# Mutating a minibinder against bacterial MutS

The binder covers a surface of MutS, a bacterial DNA mismatch repair protein, made up of several strands, neighbouring loops and one side of a helix. This surface mixes hydrophobic patches with charged and polar groups. The 83-residue binder meets it mainly through its first helix, with some help from the second.

Target sequence: MTQNLTPAMQQYVDIKRQHPDCILFFRIGDFYETFWEDAKICSKVLDLVLTSKNKDSASPIPLAGIPYHSADKYIPKLVHHGYKVAIAEQTTDPMPGKIVERKVTQIVTPGTYIQESKKSFTYMMALSFEPHRD

Starting binder sequence: MDLDDQLRYLLFKYAKADEAEKSADGEERAALKKKKAVLRAAMFEVVAKIFGRAFSQKVFDEALSKAISTGLKRDLTDELRAN

Modelled complex:
């Protein structure tokens, strides 16, 4: 039954396939949404309302979401529980008749979160400002 | 639970389903009606927690209808506070 996914849901599946070990925060407008097992995990860990798409289908899709501006209070809770979080942002503006493109712009992990401490973060910023790399 | 965050999200999903229902038919329309009903029930419970009391179904439905009809320009909680 997944063969009847909307273009946006197919995009989610494609991105999730590239990041199977991450909870995927999928940007839809002013919200991040999660689906299937990611939604169930987020609902439990973050205490979010769990709802569904295609309720009457043989395979309803669980979903849970948050306002995108609130992500910095939720992501640390997931990381604290040992989860990785991939954040897929919209890279094109909404246009009639066109699919909004999305790509992962950040991956937050327990190790990356620790390495983004004051010292590790400074080192990564310094490398980013040295354009002479080959 | 951040009740305000969840109410904003649920209302967004409800509004999207409501808009999609206008152009749907058959099984798609029936599925959207069910989706709206689940979202409505969830919002009803979240609102009760925000205000510390339950509203009547009629008062809640009128407030929700006003919020949707204004494109969410009128806040659902403000409409309920007036009642």
């Amino acid at each position: 039954m997944t063969q009847n996914l909307t273009p946006a849901m197919q995009q989610y599946v494609d991105i999730k396939r590239q990041h199977p070990d991450c909870i995927l925060f999928f940007r839809i407008g002013d919200f991040y949404e999660t689906f299937w097992e990611d939604a169930k995990i987020c609902s439990k860990v973050l205490d979010l309302v769990l709802t569904s798409k295609n309720k009457d289908s043989a395979s309803p899709i669980p979903l849970a979401g948050i306002p995108y501006h609130s992500a910095d209070k939720y992501i640390p809770k997931l990381v604290h529980h040992g989860y990785k979080v991939a954040i897929a942002e919209q890279t094109t503006d909404p246009m009639p008749g066109k699919i909004v493109e999305r790509k992962v712009t950040q991956i937050v992990t327990p190790g990356t979160y620790i390495q983004e401490s004051k010292k590790s973060f400074t080192y990564m910023m310094a490398l980013s400002f040295e354009p002479h790399r080959d | 639970m951040d009740l305000d965050d969840q109410l904003r999200y649920l209302l967004f999903k409800y509004a999207k389903a409501d808009e999609a229902e206008k152009s749907a038919d058959g099984e798609e329309r029936a599925a959207l009606k069910k989706k709206k009903a689940v979202l409505r029930a969830a919002m009803f419970e979240v609102v009760a927690k925000i205000f510390g009391r339950a509203f009547s179904q009629k008062v809640f439905d009128e407030a929700l209808s006003k919020a949707i009809s204004t494109g969410l320009k009128r806040d659902l909680t403000d409409e309920l506070r007036a009642n």

All structures and outcomes here are computed, not measured: each change in binding reflects how a prediction rates that variant's interface. Every variant is built on the incumbent, the best design so far, and compared with it. Mutations are always in the binder.

## Y9L + K34L + L39Y

Binder Y9 lies in the first helix, against target F31, E33, A64 and G65, and hydrogen bonds to E33. In the binder's second helix, K34 has no regular partner, while L39 rests on target T51.

Should these mutations be adopted, the target is predicted to be held far more weakly. The variant cannot be placed reliably, so its contacts are unknown. Leucine lacks both the ring and the hydroxyl of Y9, a plausible cause, although the other mutations may contribute.

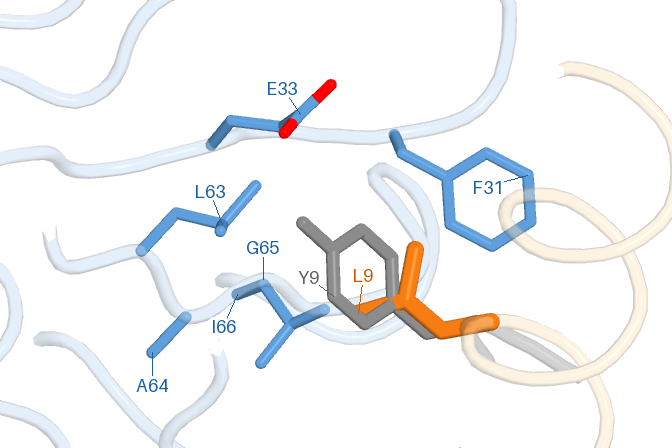
Y9L overlaid on the incumbent's pose, with the old side chain in gray, the new one in orange, and target residues including F31, E33, A64 and G65 in blue. Throughout, dashed lines are the polar contacts of just the one model drawn; the text goes by what most predictions agree on, which may be fewer bonds.

## R8Y

Binder R8, in the first helix, only grazes target F31.

Due to R8Y, the predicted interaction is severely undermined. The tyrosine does settle against target F31 and P67, but binder M1 loses its backbone hydrogen bond to target D47 and its contact with V49, and binder Y9 leaves target A64. The ring may gain its place by shifting the helix, so that a local gain is paid for elsewhere.

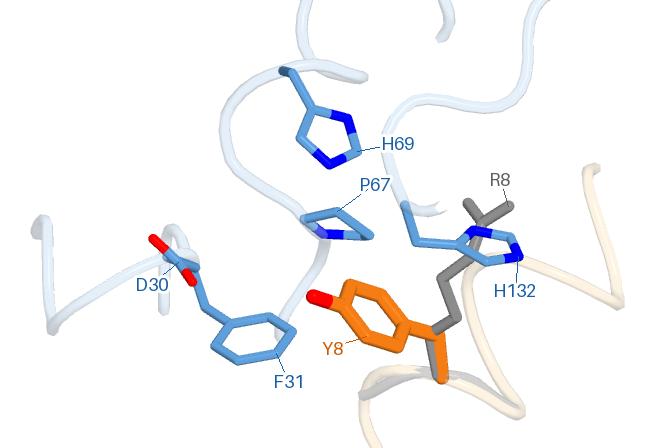
R8Y near target D30, F31, P67 and H69, with the old binder overlaid on the new pose.

## D5M

Binder D5, early in the first helix, touches target P67, hydrogen bonds to S70 and Y74, and forms a salt bridge with K73.

D5M makes predicted binding much weaker, and no dependable arrangement of the complex emerges. Methionine is uncharged and poor at hydrogen bonding, so it probably leaves this polar cluster without a partner.

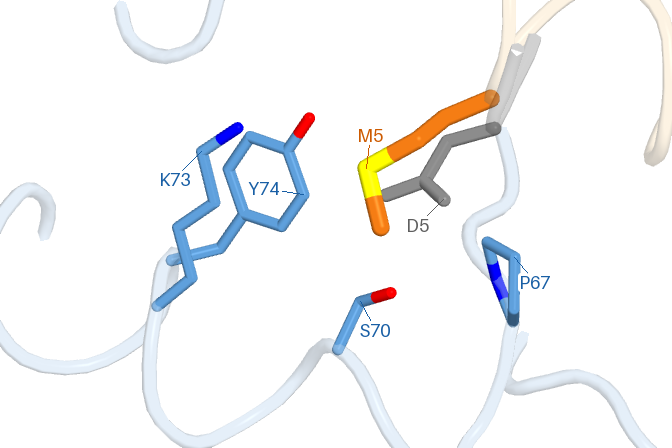
D5M beside target P67, S70, K73 and Y74.

## M1S + Y9Q + K35E

Binder M1 lies along target D47, L48 and V49, its backbone bonded to D47. Binder Y9 sits between target F31 and G65, and K35, in the second helix, brushes target S52 and K53.

The combined change seems, in the prediction, to hurt badly, leaving the binder's position uncertain. Glutamine can hydrogen bond but cannot supply tyrosine's broad, flat face. That may be the trouble, though its effect is not isolated.

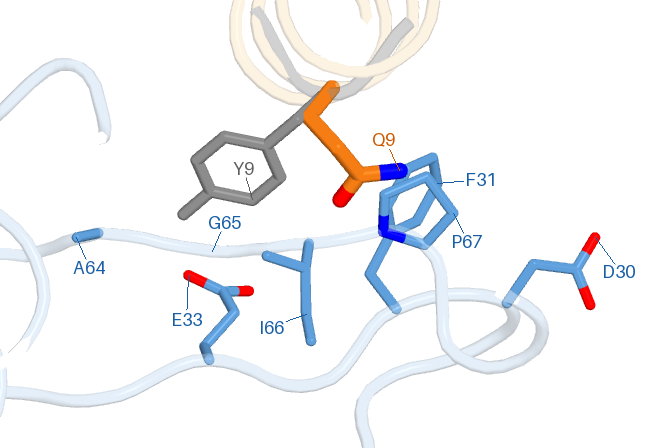
Y9Q overlaid on the incumbent's pose, near target F31, E33, A64 and G65.

## R8I + A31G + K35L

Binder R8 skims target F31, and binder K35 skims target S52 and K53. Binder A31, in the second helix, makes no lasting contact.

Should this set be adopted, the expected hold on the target is far weaker, with no trustworthy docking. The slender original contacts do not explain so large a loss. Glycine and branched isoleucine may make the helices less stable.

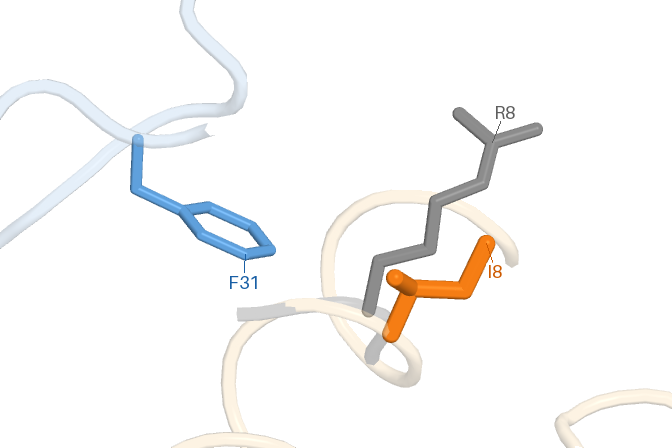
R8I overlaid on the incumbent's pose, next to target F31.

## F12W

Binder F12, about a helical turn beyond Y9, leans on target F31.

Due to F12W, the modelled interaction is reinforced, and this variant becomes the incumbent. Tryptophan keeps the contact with target F31 and also reaches I28 and E33. Its larger ring system probably covers surface that phenylalanine leaves exposed.

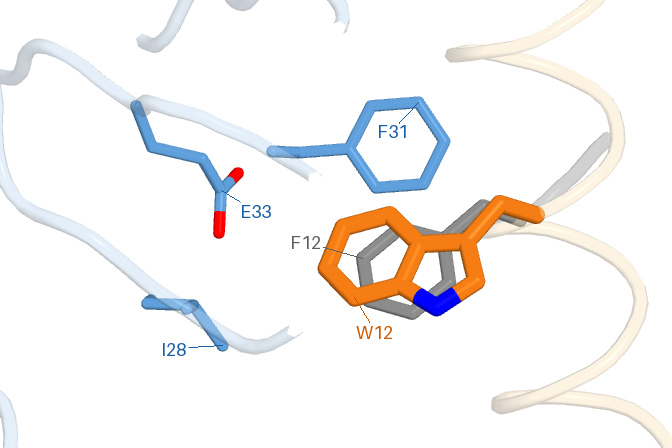
F12W with target I28, F31 and E33.

## M1Q + R8F + Y9H

Binder M1 contacts target D47, L48 and V49. Binder R8 now lightly touches target P67 as well as F31, and Y9 keeps its hydrogen bond to target E33.

These mutations make computed binding much weaker, and the complex is left ill defined. Histidine is aromatic but may be too short to replace Y9. Phenylalanine at position 8 could also repeat the difficulty seen with tyrosine.

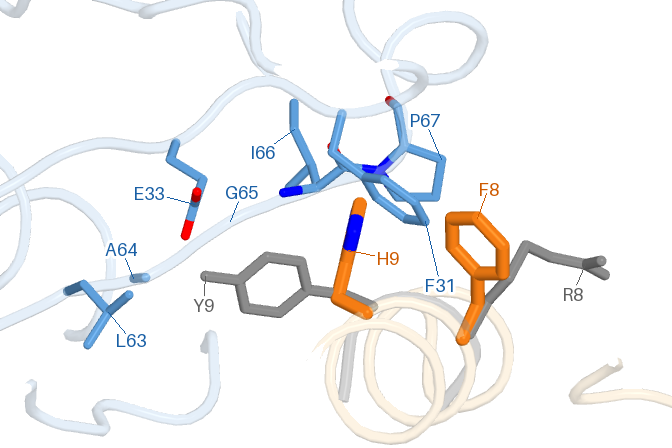
Y9H and R8F overlaid on the incumbent's pose, near target F31, E33, G65 and P67.

## Q6K + W12F + F44Y

Binder Q6, in the first helix, lies against target L48 and V49 and hydrogen bonds to the backbone of V49 and G65. Binder W12 covers target I28, F31 and E33, while F44, in the second helix, has no persistent target contact.

The change appears to hurt predicted binding greatly, and no convincing placement is found. W12F reverses the earlier gain, but the starting design docks with phenylalanine there, so the other mutations probably contribute. Lysine, unlike glutamine, cannot accept a hydrogen bond.

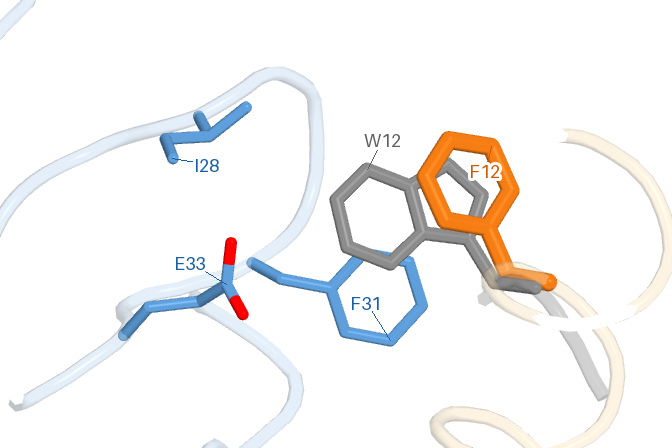
W12F overlaid on the incumbent's pose, with target I28, F31 and E33.

## D5P + Q6L + A42K

Binder D5 bonds to target S70, K73 and Y74, and binder Q6 to the backbone of target V49 and G65. A42, in the binder's second helix, just reaches target V49.

Should the three be adopted, the target is expected to be held far more loosely. The prediction settles on no clear complex. Neither proline nor leucine can make the side-chain bonds of the residue it replaces, and proline may also distort the helix.

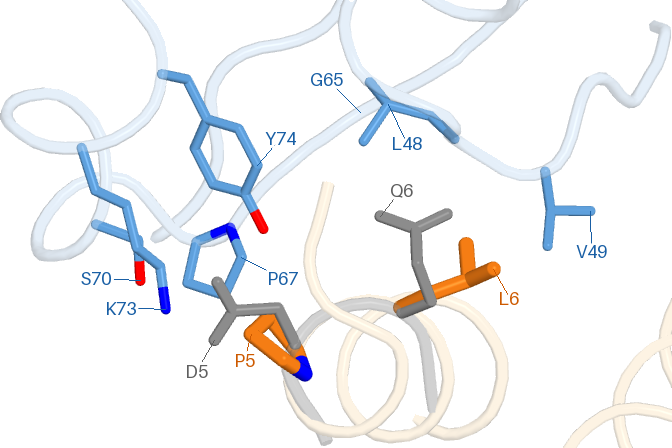
D5P and Q6L overlaid on the incumbent's pose, near target V49, G65, S70, K73 and Y74.

## Q6E + R8S + V46F

Binder Q6 links the backbone of target V49 and G65. Binder R8 has only glancing contact with target F31 and P67, as does second-helix V46 with target V49.

Due to these mutations, the computed interaction is heavily undermined, and the binder's location is in doubt. Glutamate removes the hydrogen bond donor of Q6, and phenylalanine may crowd the neighbourhood of target V49. This variant cannot separate those possibilities from the loss of R8.

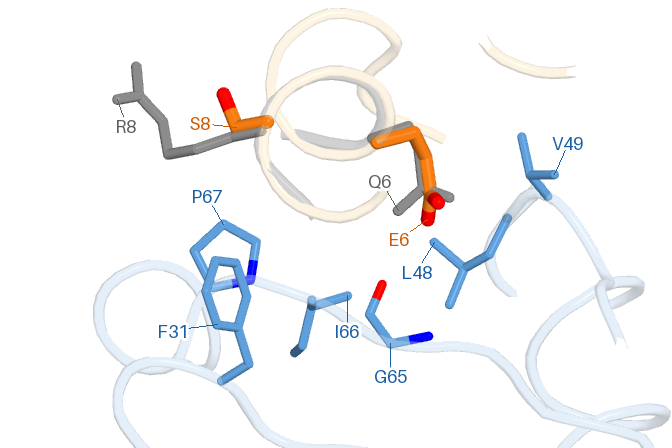
Q6E and R8S overlaid on the incumbent's pose, near target F31, V49, G65 and P67.

## W12R

Binder W12 spreads across target I28, F31 and E33.

W12R makes predicted binding much weaker. Arginine retains only the contact with target F31, and binder M1 slips off target V49. No salt bridge forms with nearby target E33, suggesting that this site favors a broad aromatic surface over a complementary charge.

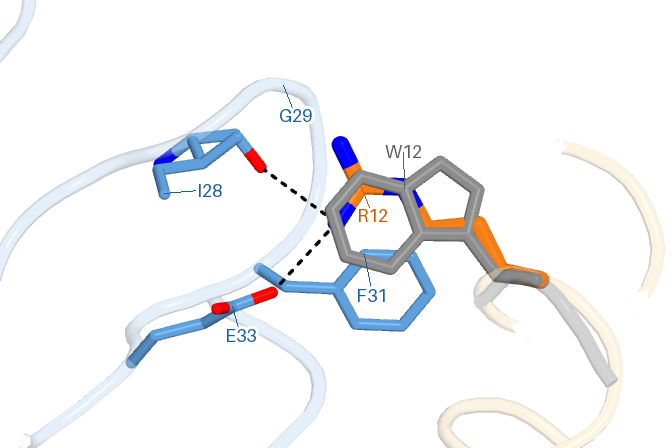
W12R near target I28, G29, F31 and E33.

## D2N + Y9I + L39I

Binder D2, at the start of the first helix, pairs with target K73. Binder Y9 occupies its site by target F31 and E33, and L39 now only brushes target T51.

This change seems to do great harm in the model, which offers no reliable binding arrangement. D2N removes a charge, and Y9I removes a ring and a hydroxyl. Every replacement of Y9 has fared badly, which points to the tyrosine, although each came with other mutations.

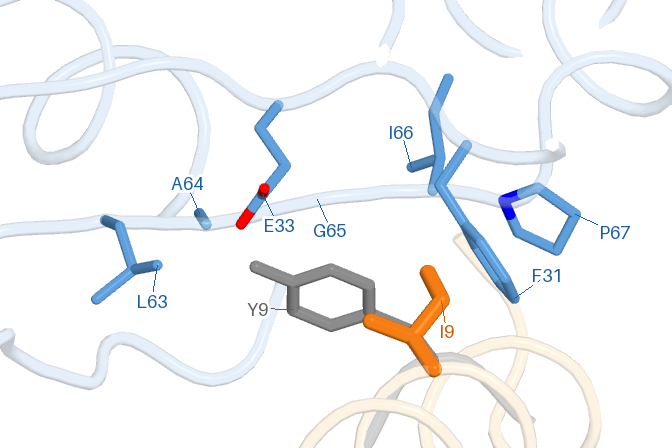
Y9I overlaid on the incumbent's pose, near target F31, E33, A64 and G65.

## D5N

Binder D5 rests on target P67 and Y74, hydrogen bonds to S70 and Y74, and pairs with K73.

Should D5N be adopted, the target is predicted to be held more weakly. Asparagine keeps the hydrogen bonds and the P67 contact, but loses the salt bridge and the packing against Y74. Since the two side chains are almost the same shape, the charge itself probably matters. The retained bonds may explain why the loss is milder than with methionine.

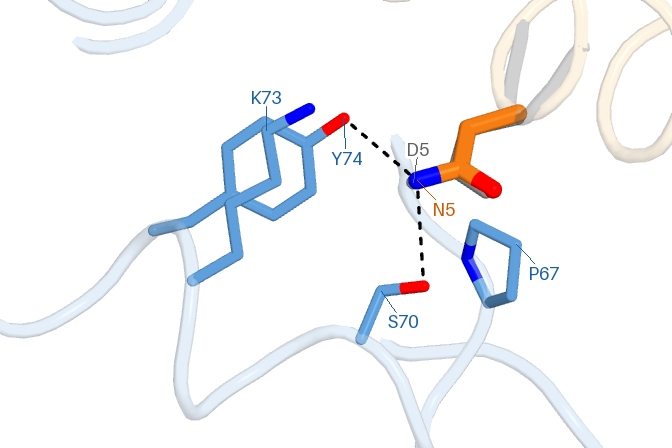
D5N beside target P67, S70, K73 and Y74.

## M1S + K13R + V38A

Binder M1 lies on target D47, L48 and V49. K13, in the binder's first helix, forms a salt bridge with target E33, and V38, in the second, has no settled target contact.

Due to this combination, the predicted interaction is reinforced, and the variant becomes the incumbent. Binder R13 trades the salt bridge for a hydrogen bond to target T51 and contact with L63. Binder S1 gives up methionine's contacts and just grazes target K73, while A38 still has no partner.

The unchanged binder D2 now packs against and hydrogen bonds to target Y74, and gains a salt bridge with K77. A smaller first residue may let the helix tip settle there, but no one mutation can be credited.

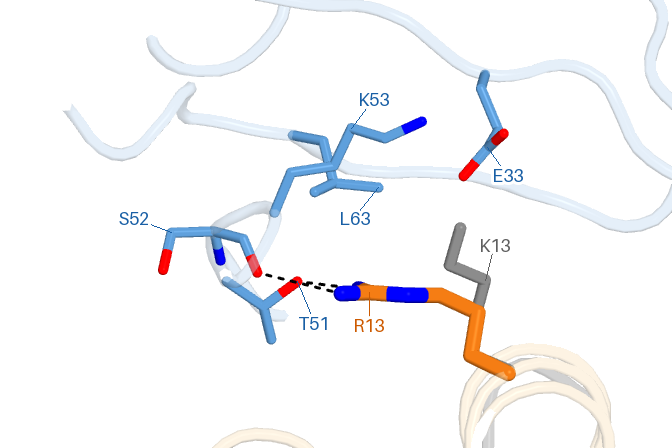
K13R with target E33, T51, K53 and L63.

## K35E + A42E + K73A

Binder A42 is at the edge of contact with target V49. Binder K35 currently has no stable target partner, and neither does the binder's own K73, in its fourth helix.

Together these mutations make modelled binding stronger, giving a new incumbent. Binder E42 lies against target V49, E35 lightly touches target S52 and K53, and A73 stays out of contact. Binder W12 and L39 also regain packing on target E33 and T51, respectively. A longer side chain at position 42 and a lower positive charge facing a lysine-bearing surface could both help, but neither is tested alone.

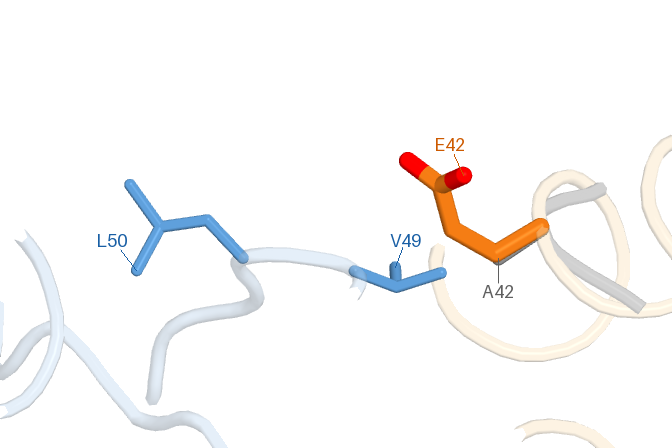
A42E next to target V49 and L50.

## D2G + A31K + E42Q

Binder D2 forms salt bridges with target K73 and K77 and rests on Y74. Binder A31 has no consistent contact, and E42 lies against target V49.

The change seems to do essentially nothing to predicted binding, so the incumbent stays. Binder G2 loses both salt bridges, while K31 grazes target N54. Binder Q42 keeps the V49 contact and adds a hydrogen bond to the backbone of target L50. Either gains offset losses, or the salt bridges of D2 contribute less than their appearance suggests.

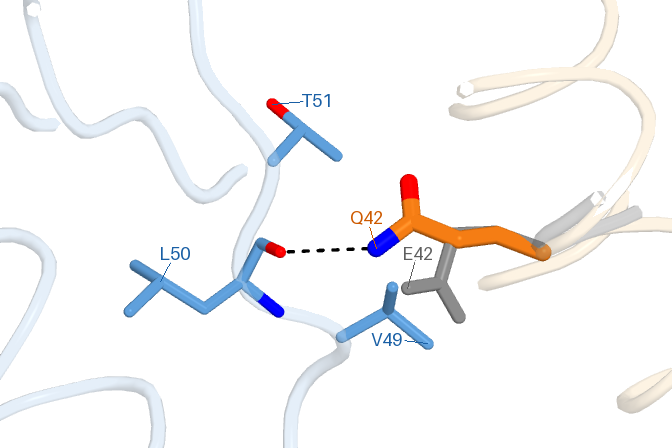
E42Q with target V49, L50 and T51.

## E42N

Binder E42 meets the target at V49.

Should E42N be adopted, the target is expected to be held about equally tightly, and the incumbent is retained. Asparagine also rests on target V49. Modest packing, rather than negative charge, appears to be what this position supplies.

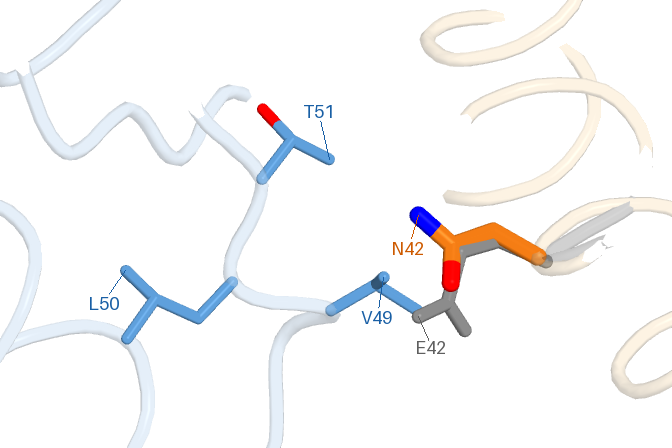
E42N with target V49, L50 and T51.

## D2E + A31Y + E35N

Binder D2 engages target K73, Y74 and K77. Binder A31 has no steady partner, and E35 skims target S52 and K53.

Due to these mutations, the computed interaction is undermined. Binder E2 keeps target Y74 and K77 but loses K73, and N35 grazes only S52. Binder Y31 gains contact with target K53, N54 and K55, including a hydrogen bond to the N54 backbone.

Elsewhere, binder Q6 loses its packing on target V49. Binder R13 swaps its bond to target T51 for a salt bridge with E33 and comes close to the like charge of K53. These disturbances may outweigh the added contacts.

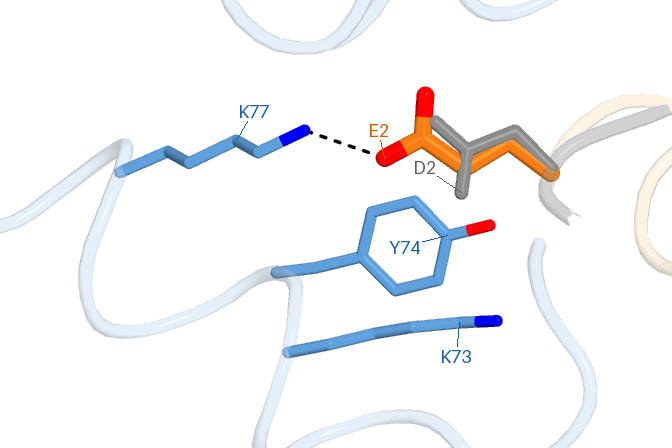
D2E beside target K73, Y74 and K77.

## Q6E

Binder Q6 rests on target L48 and V49 and bonds to the backbone of V49 and G65.

Q6E alone makes predicted binding much weaker. Glutamate keeps the packing and the bond to target V49 but loses the bond to G65. Glutamine's amide both donates and accepts hydrogen bonds, whereas a carboxylate only accepts. The site probably needs both abilities, which also fits the poor results of the variants carrying lysine or leucine here.

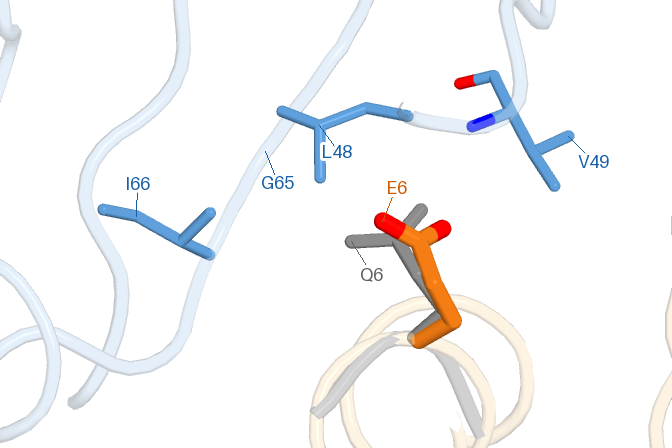
Q6E with target L48, V49, G65 and I66.

## The resulting design

The best design carries F12W, M1S + K13R + V38A and K35E + A42E + K73A. It is predicted to bind far better than the starting design, and its modelled interface is well defined.

Final binder sequence: SDLDDQLRYLLWRYAKADEAEKSADGEERAALKKEKAALRAEMFEVVAKIFGRAFSQKVFDEALSKAISTGLARDLTDELRAN

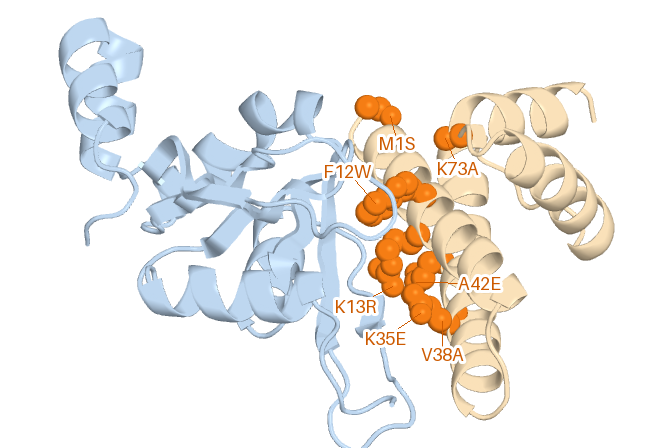
The final complex, with the target in pale blue, the binder in pale orange, and side chains that differ from the start as orange spheres.

## What this target wants from a binder

The predictions favor a helix that presents four well-matched side chains. Binder position 5 prefers aspartate, for target S70, K73 and Y74. Position 6 prefers glutamine, for the backbone of target V49 and G65. Position 12 prefers tryptophan, spanning target I28, F31 and E33. Tyrosine at position 9 appears suited to the site formed by target F31, E33, A64 and G65, though it is never replaced alone.

Around this core, binder R8 rests on target P67, L10 on V49 and L39 on T51. Binder R13 hydrogen bonds to target T51, and K34 pairs with target D56. Binder D2 reaches target K73 and K77 but may be dispensable, and position 42 accepts glutamate or asparagine, and probably glutamine, against target V49.

The predictions argue against removing the charge at position 5, or introducing one at position 6 or 12. They also disfavor bulky additions, such as tyrosine at position 8, whose new contacts come at the expense of established ones.